Student: The target is an HTH cro/C1-type domain-containing protein: MAINSLKKIRESLMMSKAELARKANVSTITISRIEEGLPCRMETKRKIILAMGFSLSDKNKIFGD

The starting minibinder is: MRAFFLSLARSLRRLSKKAGKITERRFQRRINAFYEVFQQEKKAGLPDSELMEFLTTLARQMSERILRIGRGEEESEEEQ

The two are predicted to dock like this:
Amino acid sequence: MAINSLKKIRESLMMSKAELARKANVSTITISRIEEGLPCRMETKRKIILAMGFSLSDKNKIFGD
Amino acid sequence: MRAFFLSLARSLRRLSKKAGKITERRFQRRINAFYEVFQQEKKAGLPDSELMEFLTTLARQMSERILRIGRGEEESEEEQ
Repeated sequence: MAINSLKKIRESLMMSKAELARKANVSTITISRIEEGLPCRMETKRKIILAMGFSLSDKNKIFGD
Repeated sequence: MRAFFLSLARSLRRLSKKAGKITERRFQRRINAFYEVFQQEKKAGLPDSELMEFLTTLARQMSERILRIGRGEEESEEEQ
């Protein structure tokens, strides 16, 4: 399972898991699972990408796929 | 690419000092995370041009956060 960069990107932005979850409209548990490398739906990835201010073209750079 | 990363980091540090409300220790922790992103994407084989573009985008988002924190529109609520 590929290791993604979500945690380090979120930390560089000075965002807590709770803040990202709120902005992306997902649970904090969902953020934790994704940062540990568990699979998630494309819709969830989309919400997270946009919540951090990136474009969808950055998906592979953020999630390692 | 190291020189490019360091130029972004220097710009962010100048901005952080100007904006205020972010301690040097907290700023350094964020730069360390930014450096780790740089290293991870480089190890993943991202070409230099794409890596420069991605780092610039991330630095822009970091800059926006720094400015919002300095204006009191955001608080850093990261866990210790």

Every structure and effect discussed here is predicted, and none comes from a binding measurement. What does the binder edit Q61L do?

Tutor: It is predicted to improve binding. In the binder's helix 3, Q61 rests against target G53 and hydrogen-bonds to its backbone. Leucine gives up that bond but stays against G53 and also reaches target F54, so nonpolar contact seems to be worth more here. This design becomes the template, the best so far, on which edits are made.

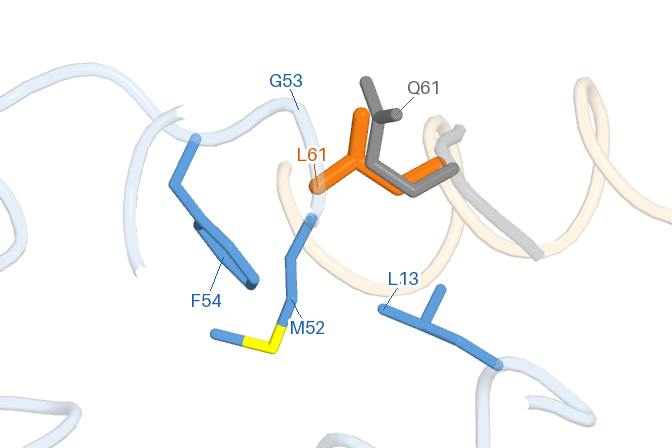
Q61L is shown with the old side chain in gray, the new one in orange, and target L13, M52, G53 and F54 in blue. Only one of the repeated predictions is pictured each time, with dashes for its possible hydrogen bonds; the text goes by what most predictions agree on, which may be fewer bonds.

Student: What about V37P, in helix 2?

Tutor: The design scores far below the template. Valine touches target K8 and I9, while proline keeps only K8. Binder A33 also loses target E11 and S12, and binder Q40 loses its hydrogen bond to target S5. Proline lacks the backbone NH that a helix uses for hydrogen bonding, so a distorted helix may explain why the losses spread.

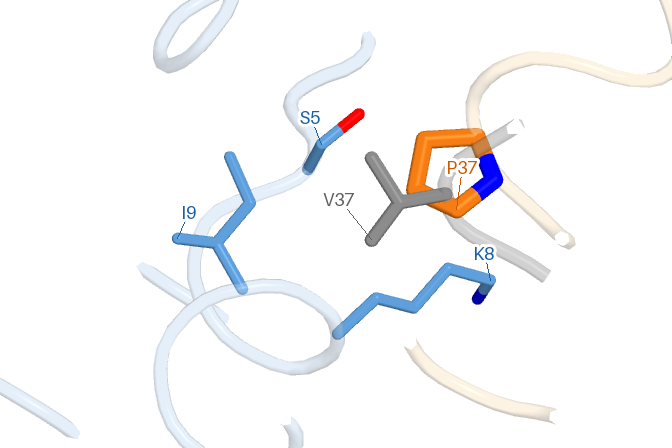
V37P is shown beside target S5, K8 and I9.

Student: And L61P?

Tutor: It is predicted to weaken binding greatly. Leucine lies against target G53 and F54, but with proline the binder has no reliable placement, so there are no new contacts to read. Proline probably disturbs helix 3 as well as removing leucine's nonpolar surface.

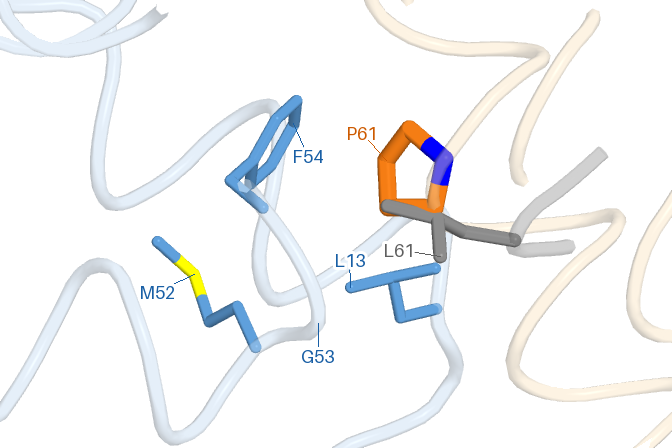
L61P appears with target L13, M52, G53 and F54.

Student: How does F54R in the binder fare?

Tutor: It is predicted to be very harmful. The binder's F54, in helix 3, nestles among target I9, F54, D58, K61 and I62. With arginine, no dependable complex emerges. Although target D58 offers an opposite charge, the likely problem is burying a charged group among three hydrophobic side chains.

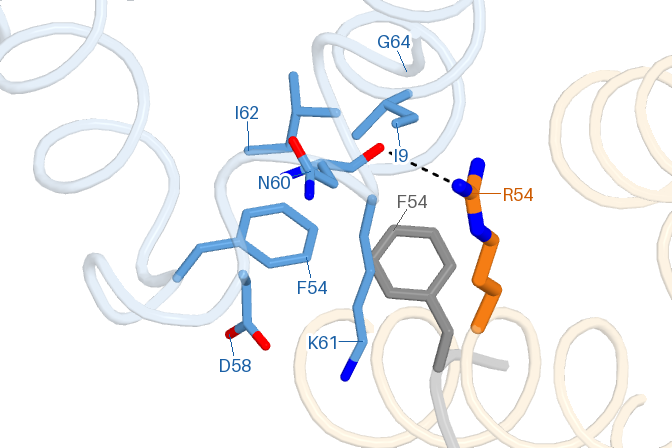
Binder F54R is drawn among target residues including I9, F54, D58, K61 and I62.

Student: What happens with F54W at the same position?

Tutor: This design falls far below the template too. Tryptophan keeps most of phenylalanine's partners but loses target I62. Binder E41 also parts from target S5 and K61, and binder L58 from target I9. Being aromatic is apparently not enough, as the larger ring may push neighbouring parts of the interface apart.

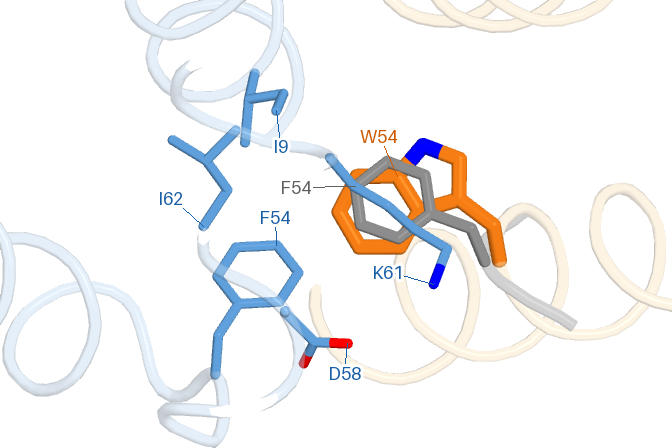
Binder F54W is shown with target I9, F54, D58, K61 and I62.

Student: What does L61W/M62Q do?

Tutor: The pair is predicted to impair binding severely. In the template, binder L61 meets target G53 and F54, and its helix 3 neighbour M62 meets target S12. After the edits, the binder's placement is uncertain. Tryptophan's bulk or glutamine's polarity could be responsible, but their effects cannot be separated.

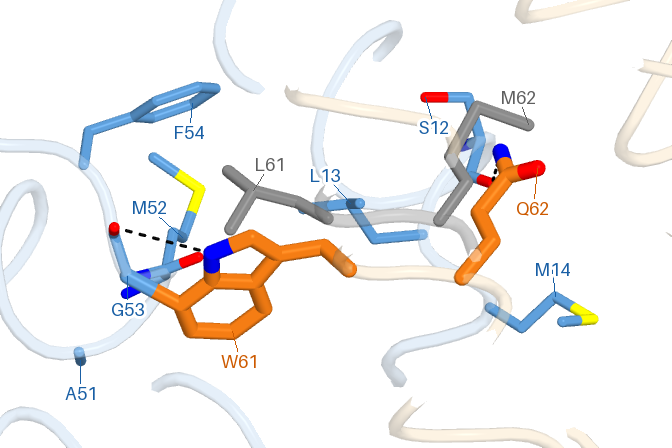
L61W/M62Q appears with target residues including S12, L13, G53 and F54.

Student: How about A33G?

Tutor: It is predicted to weaken binding. In helix 2, alanine fits against target E11 and S12, whereas glycine only grazes target K8 and S12. Binder F34 gains a backbone hydrogen bond to S12, but that does not make up the difference. Losing the methyl group plausibly costs both close contact and helix stability.

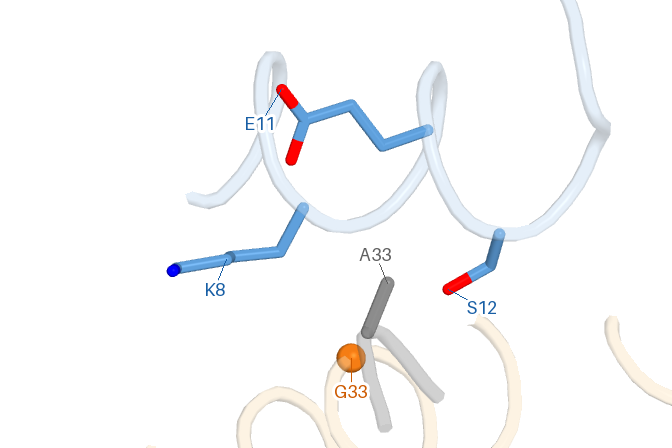
A33G is drawn beside target K8, E11 and S12.

Student: What is the effect of I66M?

Tutor: It is predicted to be harmless, with no gain either. This helix 3 isoleucine only brushes target M14, and methionine finds no lasting partner, so there seems to be little at stake. The template keeps I66.

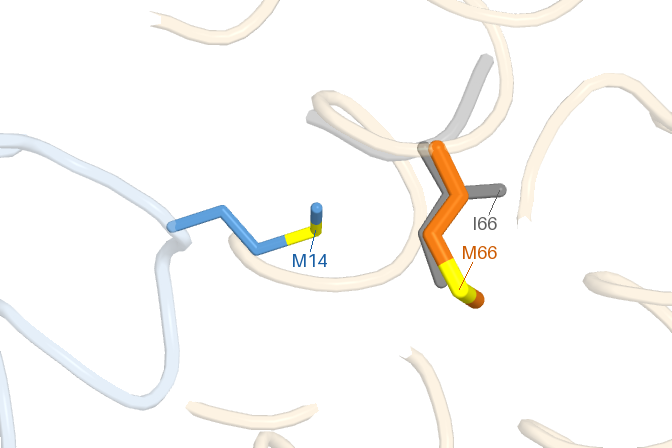
I66M is shown near target M14.

Student: And F54E/E74K in the binder?

Tutor: That design scores far below the template. Binder F54 normally fills the pocket around target I9, F54 and I62, while binder E74, in a loop, forms a salt bridge with target K23 and lies near the like-charged E19. The edited binder cannot be placed with confidence. Given F54R, a charge in the pocket is the likelier cause, though E74K may contribute.

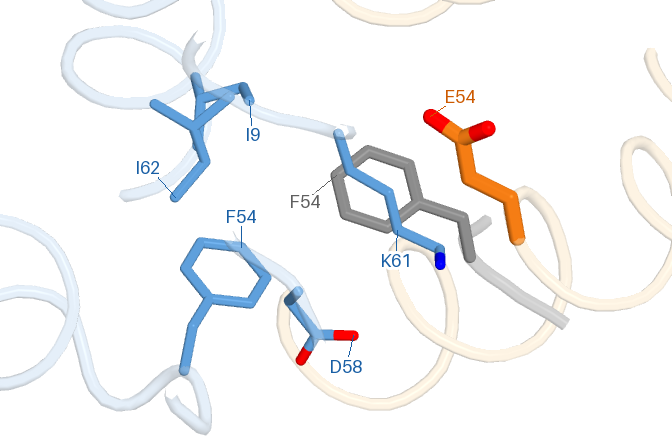
Binder F54E appears with target I9, F54, D58, K61 and I62.

Student: What comes of L46Y?

Tutor: It is predicted to strengthen binding. From a binder loop, leucine touches target K61. Tyrosine keeps that contact and adds a hydrogen bond to the backbone of target N60, while binder E50 gains a salt bridge with K61. Tyrosine probably suits this spot because its ring can lie along lysine's carbon chain while its hydroxyl reaches a polar partner. L46Y joins Q61L in the template.

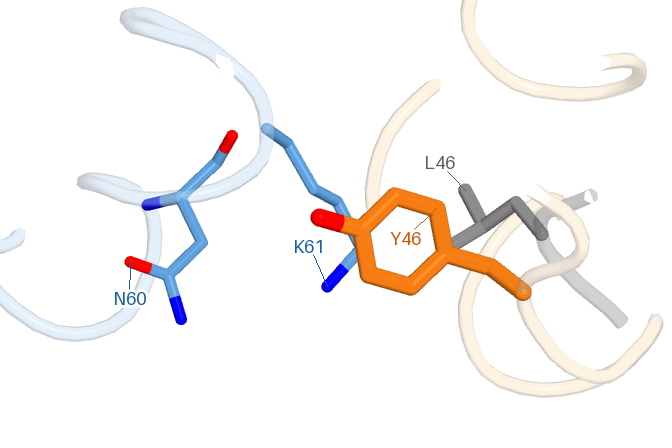
L46Y is drawn with target N60 and K61.

Student: How does R30A/R65K compare?

Tutor: It scores above the template. In helix 2, alanine loses arginine's hydrogen bond to the backbone of target E11 but still touches target S12 and M14. In helix 3, lysine preserves arginine's hydrogen bonds to the backbone of target L13 and M14 and its salt bridge with target E19, and it remains near the positive target K23. It also settles against M14, as does binder I66, while binder A33 gains target K8. Smaller side chains may let the helices sit closer, but neither edit can be credited alone. Both enter the template.

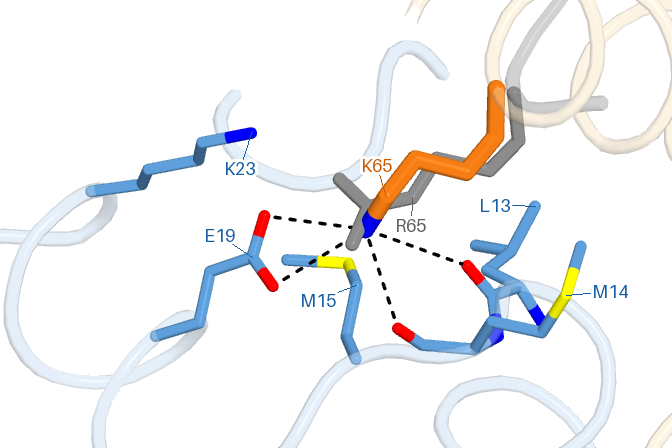
R65K is shown with target L13, M14, M15, E19 and K23.

Student: What about F54D in the binder?

Tutor: It is predicted to impair binding sharply. Aspartate holds none of phenylalanine's contacts steadily. Binder E41 loses target S5 and K61, and binder Y46 also comes away from K61. A short, charged side chain presumably leaves the pocket unfilled and may repel target D58.

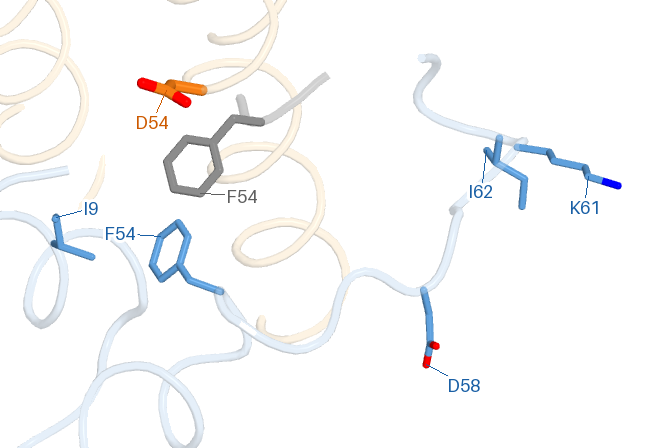
Binder F54D is drawn among target I9, F54, D58, K61 and I62.

Student: What does R26Y change?

Tutor: The design scores about level with the template. In helix 2, arginine already leans on target M14. Tyrosine does the same and adds a hydrogen bond to its backbone, while binder M62 gains target L13. The contacts do not explain why these additions bring no benefit. R26 stays.

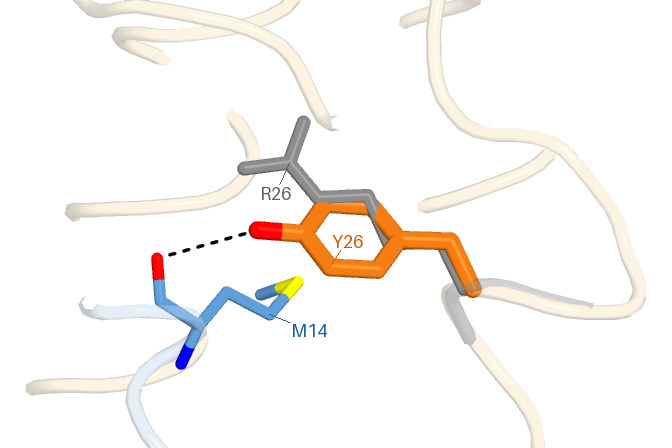
R26Y appears beside target M14.

Student: How does V37I/Q40S do?

Tutor: Together the edits are predicted to be harmful. Isoleucine keeps valine's contacts with target K8 and I9, but serine loses glutamine's contact with target I3 and its hydrogen bond to target S5. Binder E41 also lets go of target S5 and K61, and binder Y46 of K61. Serine may be too short to reach, although isoleucine's extra bulk could also shift helix 2.

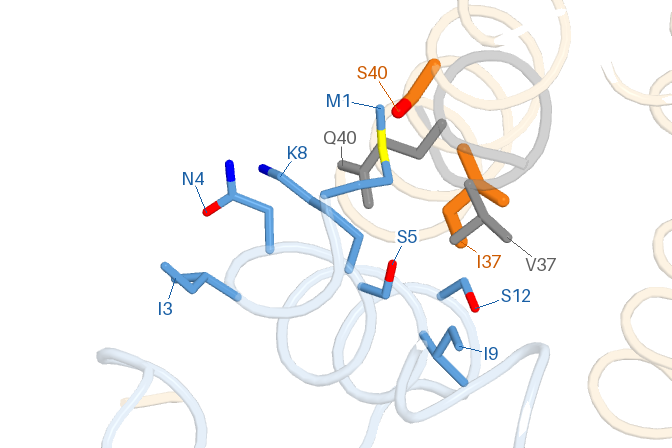
V37I/Q40S is shown with target residues including I3, S5, K8 and I9.

Student: And Y46W?

Tutor: It is predicted to leave binding about the same. Tryptophan lacks tyrosine's hydrogen bond to the backbone of target N60 but rests against both N60 and K61. Its broader ring may compensate, which suggests that the bond is dispensable. The template retains tyrosine.

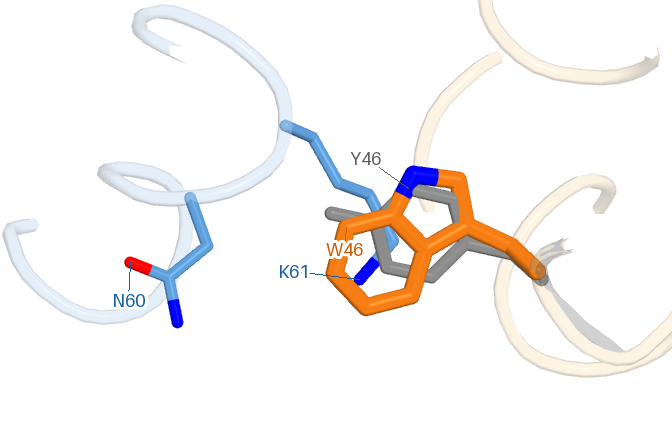
Y46W is drawn beside target N60 and K61.

Student: What happens with Y46K?

Tutor: That edit is predicted to weaken binding. Lysine loses the bond to target N60 and hardly reaches target K61. Binder E41 loses target S5 and K61, and binder F54 loses target D58. The missing ring and repulsion between the two lysines are both plausible causes, and the template keeps Y46.

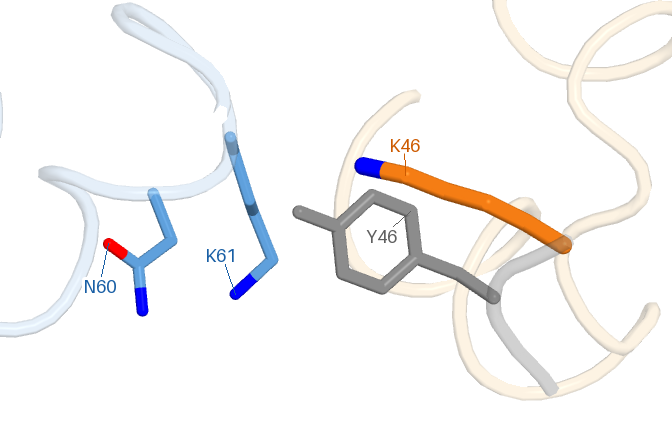
Y46K appears with target N60 and K61.

Student: Which design is best overall?

Tutor: The one carrying R30A/L46Y/Q61L/R65K, which scores far above the starting design and has a confidently predicted interface: MRAFFLSLARSLRRLSKKAGKITERRFQRAINAFYEVFQQEKKAGYPDSELMEFLTTLARLMSEKILRIGRGEEESEEEQ

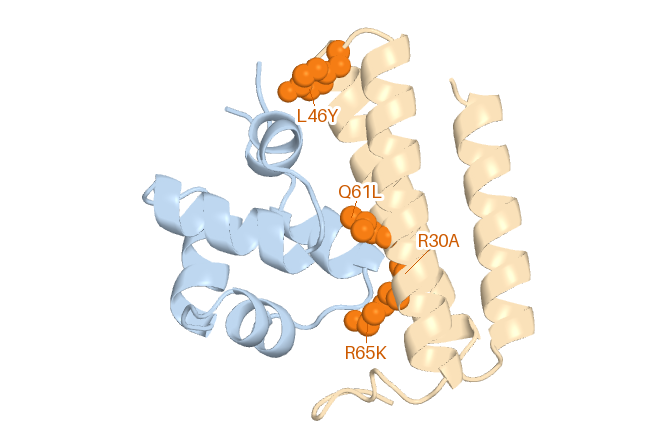
The whole final complex shows the target in pale blue and the binder in pale orange, with the side chains changed by R30A/L46Y/Q61L/R65K as orange spheres.

Student: What does this target want from a binder?

Tutor: The predictions favor a hydrophobic face on helix 3. Binder F54 fills the pocket around target I9, F54 and I62, and no replacement tried comes close. Binder L58 and L61 extend that face, with leucine preferred to glutamine at 61. Further along, binder K65 bonds to the target backbone and pairs with target E19, and it is favored in combination with alanine at binder position 30.

On helix 2, the favored design has small nonpolar side chains, A33 and V37, against the target helix spanning K8 to S12, and longer polar ones, Q40 and E41, reaching target S5. At binder loop position 46, the predictions favor tyrosine or tryptophan beside target N60 and K61.

They disfavor a charge or a larger ring at binder position 54, proline at helical positions 37 and 61, glycine at 33 and lysine at 46, along with the pairs L61W/M62Q and V37I/Q40S.